Interviewer: The target is SixA, a putative phosphohistidine phosphatase from the Chlorobium/Pelodictyon group.

Its sequence: MKTLYLARHAKSDWNSNCSDFERTLNEKGMNDAPLIAAAIAAKKGPKPDILISSPAKRALSTAEAFAEAFGIGKETIHMEMGIYHGGADELLELAQSVPDSAESLMLFGHNPAMSEFANRLGRNAPHHLSPCSVVRIDLDIAEWKEAGKEKGETLWHEHPEKNHDH

The starting design, a 63-residue minibinder: QKKKKKKKKRKKRLLMRKKELEMSLQKVTKMIKKNPGNVDKRILLHYELIEFRLKQNKKALAQ

The predicted pose of the binder on its target:
Amino acid sequence: MKTLYLARHAKSDWNSNCSDFERTLNEKGMNDAPLIAAAIAAKKGPKPDILISSPAKRALSTAEAFAEAFGIGKETIHMEMGIYHGGADELLELAQSVPDSAESLMLFGHNPAMSEFANRLGRNAPHHLSPCSVVRIDLDIAEWKEAGKEKGETLWHEHPEKNHDH
Amino acid sequence: QKKKKKKKKRKKRLLMRKKELEMSLQKVTKMIKKNPGNVDKRILLHYELIEFRLKQNKKALAQ
């Protein structure tokens, strides 16, 4: 059994004076990330053995809030550019590369790839991940290289309820 | 021609990934050497992940 947490970065600010890579969390995103992270850290389930994030500022900032909530040093977050540029295939390849001594993995990334990946791996995954959504998928596998289509069951999906407001 | 262009684009992508992985490996190795015997287990997992991906990248480049 392997545990996979999939997180879409929290709400970001659009700013024409910076590149997409450098876009930061907006005020809502800065509030949502630690709030959701605390809620998830309080749940039953494994603390992530490995945290991997897109190096884009908005994703990394989200990952840092989660690391803090889990009591994990921010310096232990692995940055993977493939999450920023890639699709669901790149996410699968990355997950399949994780050392088998890690029982739990948390990925921080972007849509549409994150939503597509969740729906590929987890039965009953939410159709769409809103900003700062986290999905837990338990994979019925012994080794990460076995990660594949519909190998997992979606246990829960957490997200800021304020994303439903007008 | 299409096959040749596709192979060249694939090789360029693999070389870029190799460089990124090598930079990450350098950083992780530095962290390990700075505090031997006191390294966070997650850093050791990152090291293993990077090593594996470099191995796979080498295989892909040989093709």
């Amino acid at each position: 059994m392997k545990t996979l947490y999939l997180a879409r970065h929290a709400k970001s600010d659009w700013n024409s004076n910076c590149s997409d890579f450098e876009r930061t969390l907006n005020e809502k995103g800065m509030n949502d990330a630690p709030l959701i992270a605390a809620a998830i850290a309080a749940k039953k389930g494994p603390k992530p053995d490995i945290l991997i994030s897109s190096p884009a500022k908005r994703a990394l900032s989200t990952a840092e809030a989660f690391a803090e909530a889990f009591g994990i040093g921010k310096e232990t977050i692995h940055m993977e550019m493939g999450i920023y540029h890639g699709g669901a295939d790149e996410l699968l390849e990355l997950a399949q590369s994780v050392p088998d001594s890690a029982e739990s993995l948390m990925l921080f990334g972007h849509n549409p790839a994150m939503s597509e990946f969740a729906n590929r791996l987890g039965r009953n995954a939410p159709h769409h991940l809103s900003p700062c959504s986290v999905v837990r998928i338990d994979l019925d596998i012994a080794e990460w290289k076995e990660a594949g289509k519909e190998k997992g069951e979606t246990l829960w999906h957490e997200h800021p309820e304020k994303n439903h407001d007008h | 021609q299409k096959k040749k262009k596709k192979k060249k684009k694939r090789k360029k992508r693999l070389l870029m990934r190799k460089k990124e992985l090598e930079m990450s490996l350098q950083k992780v190795t530095k962290m390990i050497k700075k505090n031997p015997g006191n390294v966070d287990k997650r850093i050791l997992l990152h090291y293993e992940l990077i090593e594996f991906r470099l191995k796979q990248n080498k295989k892909a480049l040989a093709q």

Where does the binder sit?

Designer: Mainly through its second helix, it lies across the target's strand residues I50 and H78, between T76 on one side and S97 and P99 on the other. All structures and binding effects here are inferred by computation, not measured.

Interviewer: Take the mutation E20->A, in the binder's first helix, where the glutamate rests against target M81. What's the predicted effect on binding?

Designer: Neutral, so the starting design remains the incumbent, the best so far, on which each candidate is built. Alanine makes no lasting target contact, suggesting that touching M81 contributes little.

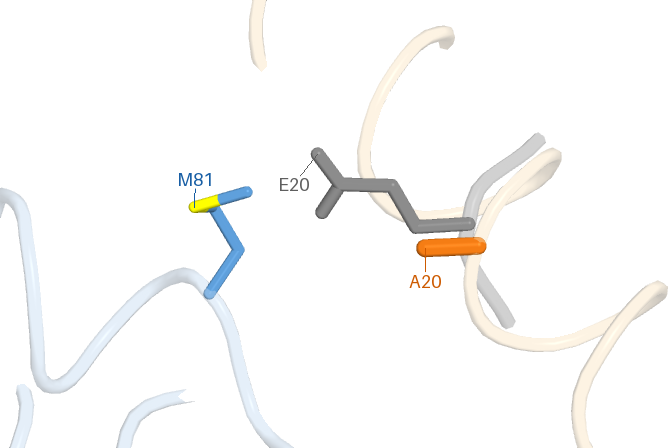
E20->A beside target M81, with the old side chain gray, the new one orange and target residues blue. Only one of the repeated predictions is pictured each time, with dashes for its possible hydrogen bonds; some don't hold up in repeat predictions, and the text doesn't count them.

Interviewer: In the second helix, L45 touches target D49, P99 and A102, and F52 touches target S97. Can I order L45->F with F52->Y without losing binding?

Designer: Yes, binding is predicted to improve, and this candidate becomes the incumbent. F45 keeps those neighbors and adds target S101, while Y52 stays on S97. The larger ring at 45 may cover the loops better, or tyrosine's hydroxyl may suit a polar edge; their contributions aren't separated.

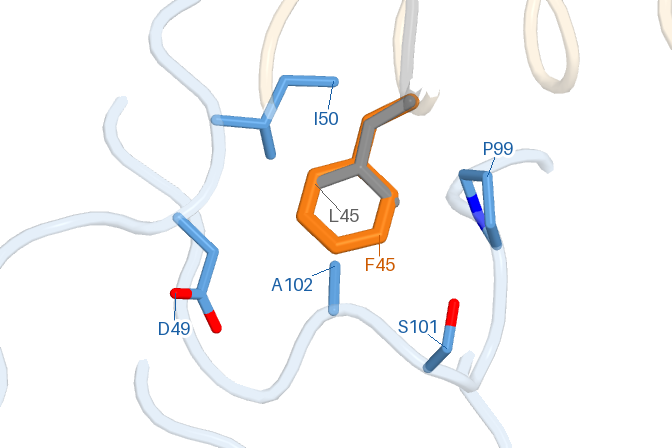
L45->F with target D49, I50, P99, S101 and A102.

Interviewer: K41 forms a salt bridge with target D49. R42 hydrogen-bonds to the target backbone at P48 and D49 and leans on I72 and T76. Does K41->L with R42->E raise, lower or preserve binding?

Designer: It lowers predicted binding sharply, and the binder can't be placed reliably. Removing two positive charges and adding a negative one near D49 probably turns attraction into repulsion. Glutamate also can't donate arginine's hydrogen bonds.

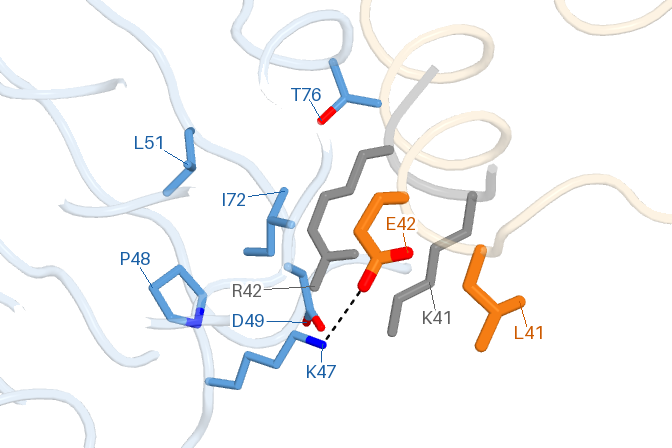
K41->L and R42->E near target P48, D49, I72 and T76.

Interviewer: D40, in the binder's loop, touches target T76, and F45 covers target D49, P99, S101 and A102. What's the effect of D40->E with F45->L?

Designer: Negative, in the prediction. E40 leaves T76, L45 trades D49 for target I50, and binder K41 exchanges its salt bridge for a hydrogen bond to target S101. Loosening around D49 and T76 may be the cost, though either mutation could be responsible.

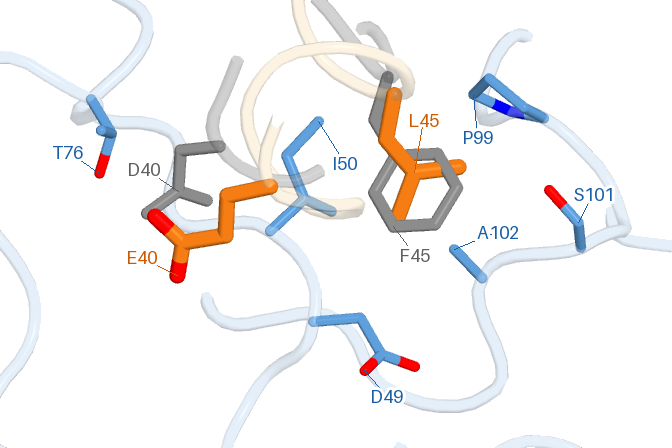
D40->E and F45->L with target D49, I50, T76 and S101.

Interviewer: H46, in the second helix, lies against target H78. Can I order H46->V without worrying?

Designer: Yes, binding is expected to improve, and V46 joins the incumbent. Valine still meets H78, and binder F45 now reaches target I50, although binder L49 loses H78. A compact, nonpolar side chain may let the helix settle better against the strands.

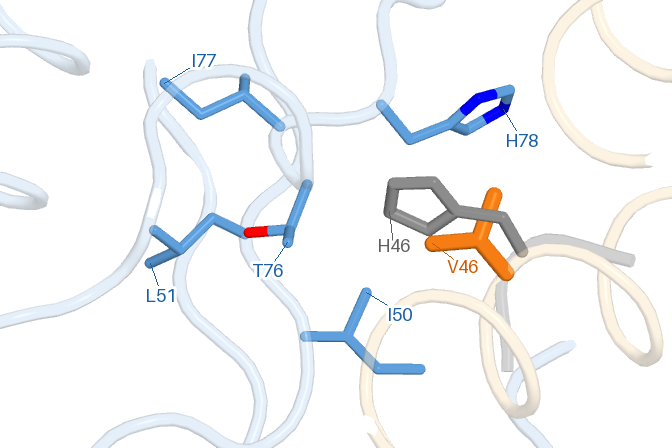
H46->V with target I50, T76, I77 and H78.

Interviewer: F45 now contacts target D49, I50, S101 and A102. Does F45->I raise, lower or preserve binding?

Designer: It preserves predicted binding, so F45 stays. Isoleucine swaps S101 for target P99, suggesting that this patch accepts more than one hydrophobic shape.

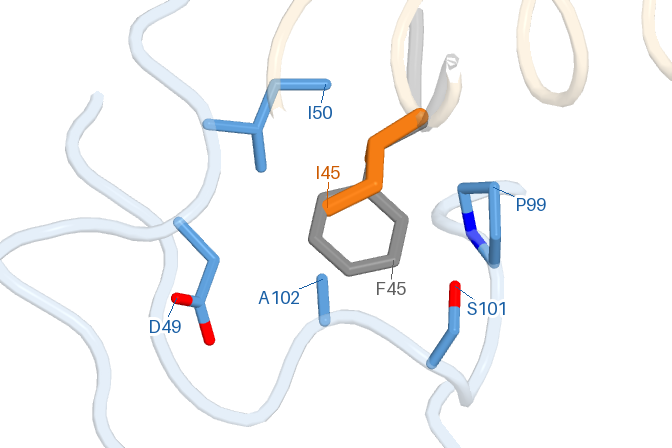
F45->I among target D49, I50, P99, S101 and A102.

Interviewer: The binder's own I50, a helical turn beyond V46, also touches target H78. What's the effect of I50->H?

Designer: Negative, as modelled. Histidine keeps that contact, but binder E20 loses target M81 and binder R53 loses target L94. A polar ring may fit less snugly than isoleucine and shift the helices.

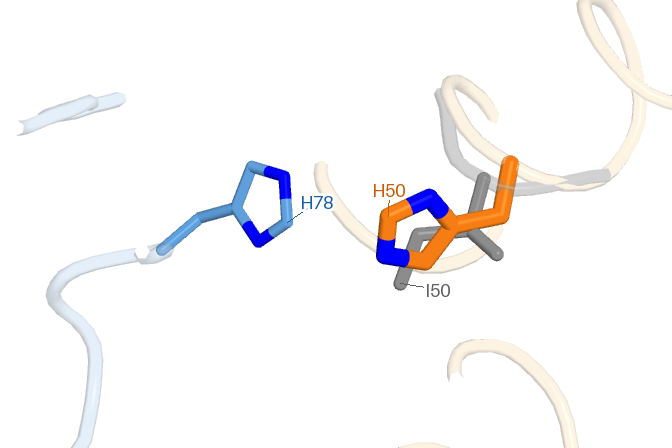
Binder I50->H beside target H78.

Interviewer: Further along that helix, R53 forms salt bridges with target E80 and E90 and lies against L94 and S97. Is R53->N safe to order?

Designer: Yes, predicted binding holds steady, though the incumbent stays. Asparagine hydrogen-bonds to S97, and binder R17 switches from target E93 to E80, which may offset the lost charge pairing.

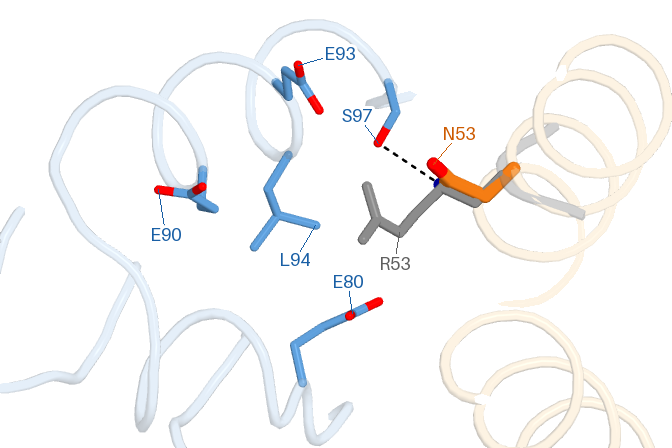
R53->N with target E80, E90, E93, L94 and S97.

Interviewer: Does R53->H, replacing the same salt-bridging arginine, raise, lower or preserve binding?

Designer: It preserves it, by the prediction. Histidine also hydrogen-bonds to target S97, and binder R17 makes the same switch. A smaller polar residue seems sufficient, without offering an advantage.

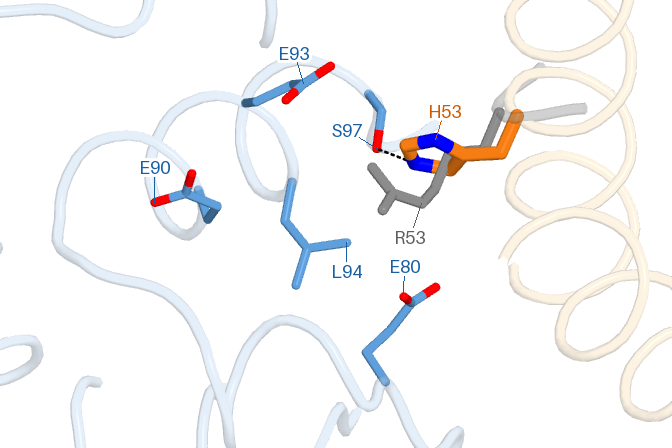
R53->H with target E80, E90, E93, L94 and S97.

Interviewer: K19, in the first helix, has no stable target contact, while F45 sits by target S101 and A102. What's the effect of K19->A with F45->Y?

Designer: Neutral, as computed. A19 stays clear of the target. Y45 keeps the ring's contacts and adds a hydrogen bond to the S101 backbone, which may only repay the cost of taking its hydroxyl out of water.

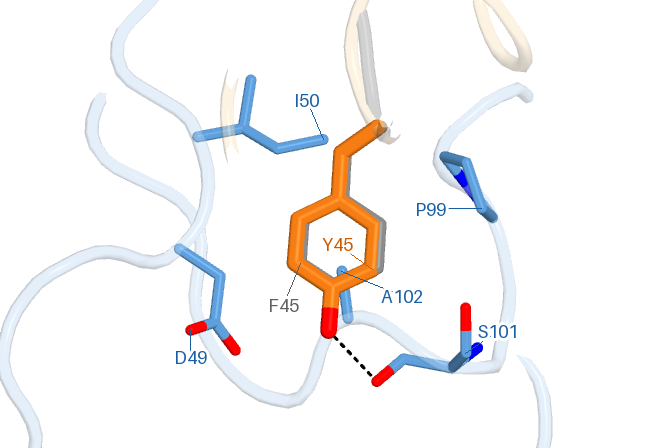
F45->Y among target D49, I50, P99, S101 and A102.

Interviewer: R17, in the first helix, pairs with target E90 and E93, and R42 hydrogen-bonds to target P48's backbone. Can I order R17->E with R42->Y without losing binding?

Designer: No, binding is predicted to drop. E17 loses both salt bridges, and Y42 rests on target D49, I72 and T76 without the hydrogen bond. Either loss could matter, and the target's glutamates probably repel E17.

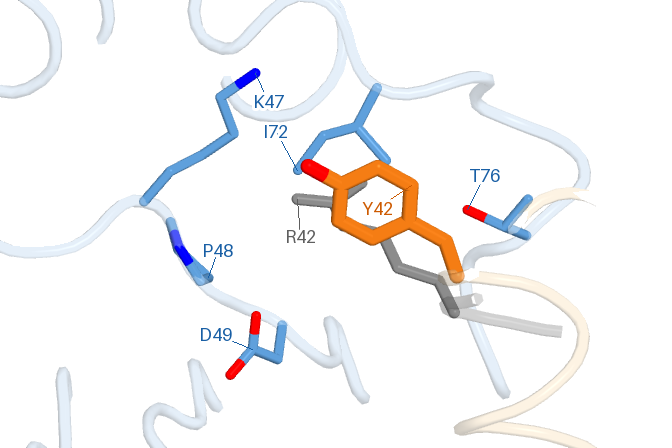
R42->Y near target P48, D49, I72 and T76.

Interviewer: K41 pairs with target D49. Does K41->R raise, lower or preserve binding?

Designer: It's expected to preserve it. Arginine loses the salt bridge and only grazes target S101, so that particular pairing looks dispensable, at least while the positive charge remains.

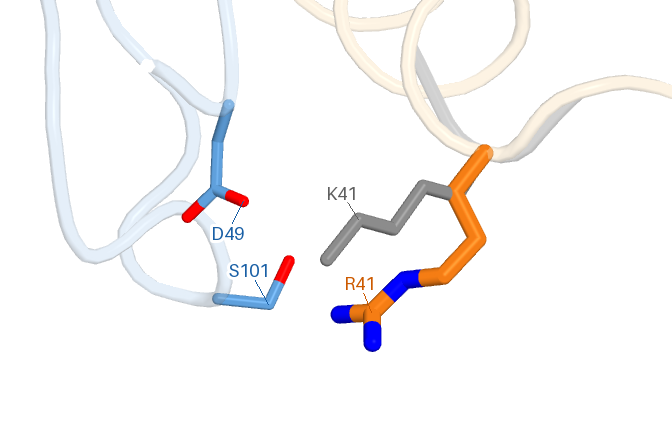
K41->R with target D49 and S101.

Interviewer: What's the effect of F45->L alone, removing the ring from target D49, I50, S101 and A102?

Designer: Neutral, in the prediction. Like isoleucine, leucine exchanges S101 for target P99. That hints that F52->Y and D40->E mattered in the earlier pairs, but those candidates still had H46, so the comparison is imperfect.

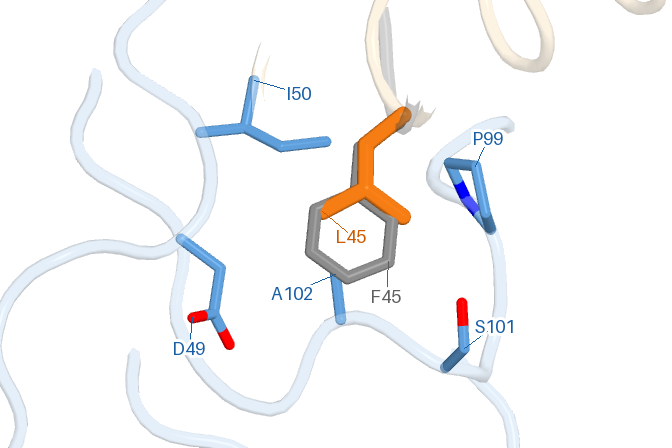
F45->L among target D49, I50, P99, S101 and A102.

Interviewer: S24, in the first helix, just brushes target H78 and M79. Can I safely order S24->L?

Designer: No, predicted binding falls. Leucine brushes the same residues, so the contacts don't explain the drop.

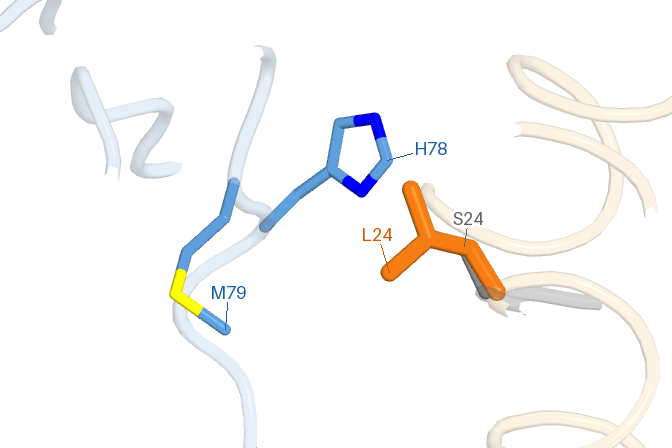
S24->L beside target H78 and M79.

Interviewer: Back to E20, against target M81. Does E20->L raise, lower or preserve binding?

Designer: It preserves modelled binding. Leucine keeps the contact and should suit methionine chemically, but with glutamate, alanine and leucine all comparable, this position appears to contribute little.

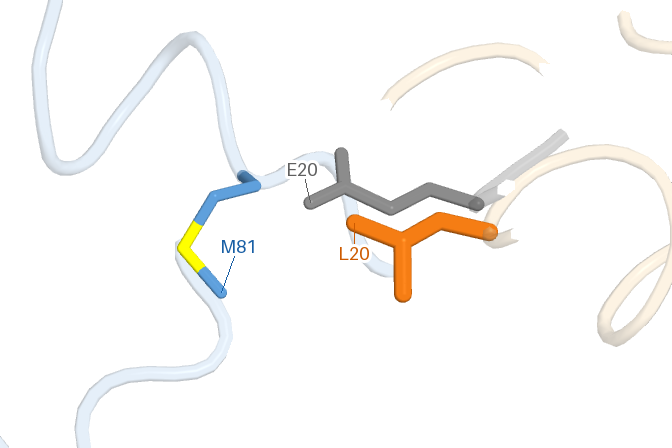
E20->L beside target M81.

Interviewer: Midway along the second helix, E48 touches target P99, and L49 touches target L94 and S97. What's the effect of E48->D with L49->K?

Designer: Strongly negative, as predicted, with no dependable bound arrangement. Lysine probably brings a charge into a largely hydrophobic patch, while aspartate is shorter than glutamate and less favorable in a helix. Either or both could be responsible.

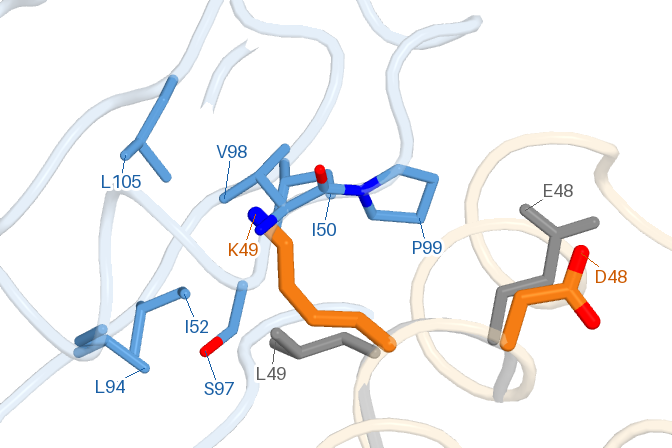
E48->D and L49->K laid onto the incumbent's pose, with target I50, I52, L94, S97 and P99.

Interviewer: F45 touches target I50 and S101, among others, and R53 bridges to target E80 and E90. Can I order F45->L with R53->W without worrying?

Designer: No, binding is expected to weaken. L45 loses I50 and S101, and W53 lies on target E93 and S97 with neither salt bridges nor a hydrogen bond. Since F45->L alone is neutral, tryptophan is the likelier cause, perhaps too bulky and nonpolar for this acidic edge.

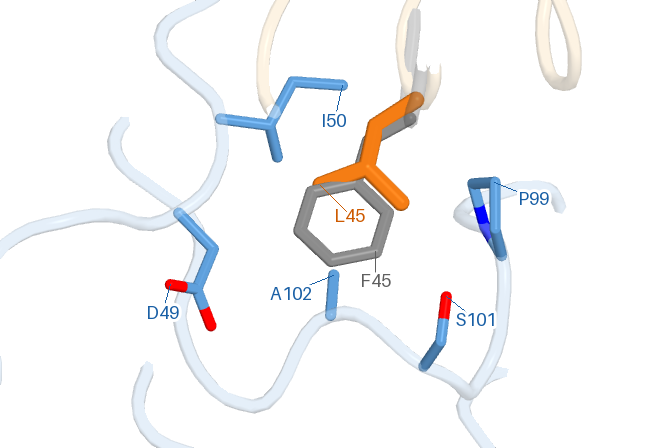
F45->L with target D49, I50, P99, S101 and A102.

Interviewer: R10, early in the first helix, has no persistent target contact. Does R10->K raise, lower or preserve binding?

Designer: It preserves predicted binding. Lysine stays off the target too and keeps the charge, so presumably little changes.

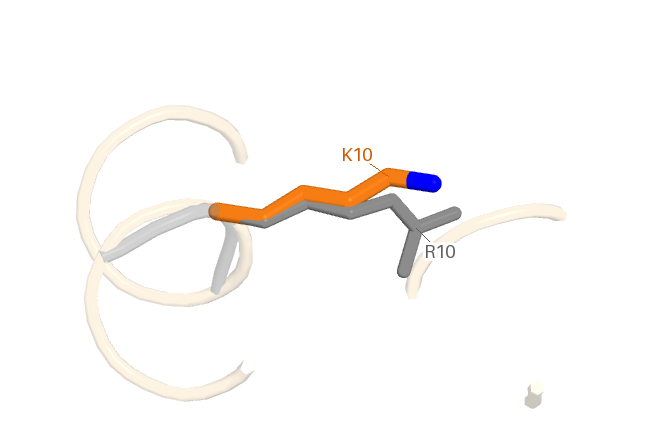
R10->K, with no target residue close enough to draw.

Interviewer: R42 hydrogen-bonds to target P48, and binder I50 rests on target H78. What's the effect of R42->H with I50->N?

Designer: Negative, as computed. H42 keeps arginine's contacts, and binder N50 and S24 both hydrogen-bond to H78. Those bonds may not make up for less positive charge at 42 or less hydrophobic surface at 50.

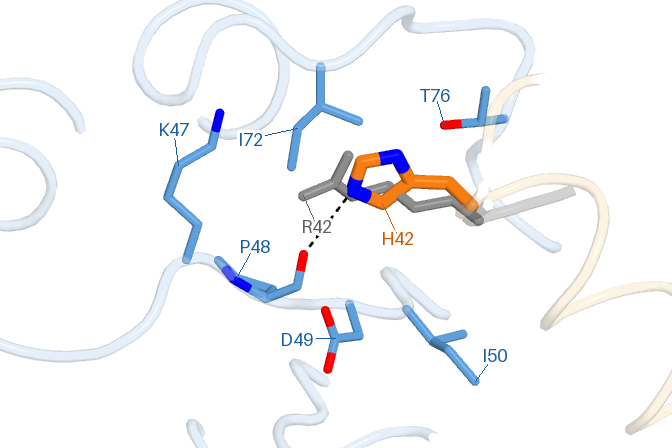
R42->H near target P48, D49, I72 and T76.

Interviewer: Which candidate is best overall?

Designer: The incumbent carrying L45->F, H46->V and F52->Y. It is predicted to bind far better than the start, with a confidently modelled interface.

Its sequence: QKKKKKKKKRKKRLLMRKKELEMSLQKVTKMIKKNPGNVDKRILFVYELIEYRLKQNKKALAQ

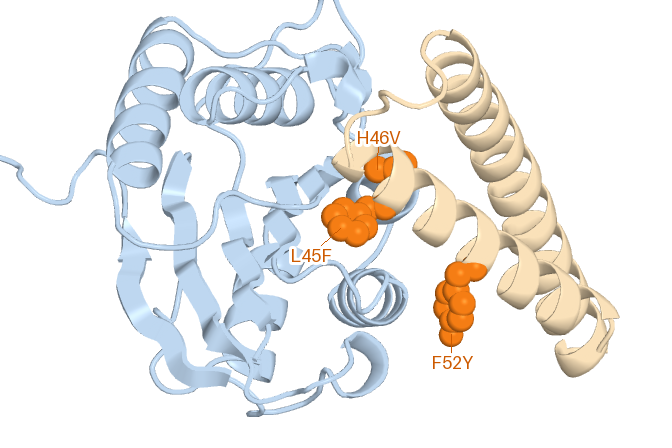
The final complex, with the target pale blue, the binder pale orange and the mutated side chains as orange spheres.

Interviewer: So what does this target want from a binder?

Designer: The predictions favor a helix with a hydrophobic center: valine at 46 and isoleucine at 50 against target H78, and leucine at 49 against target L94. Binder position 45 accepts phenylalanine, tyrosine, leucine or isoleucine, and tyrosine at 52 is worth keeping, though its benefit is never isolated.

Around that center, they favor positive charge at binder positions 41 and 42, near target D49, and at 17, near target E90 and E93. Position 53 takes arginine or a smaller polar residue, while 10, 19 and 20 look tolerant.

They disfavor polar residues at 50, leucine at 24 and probably tryptophan at 53. On the evidence of paired mutations, they also argue against lengthening D40 or replacing R42, and most strongly against turning the 41–42 pair acidic or combining lysine at 49 with aspartate at 48.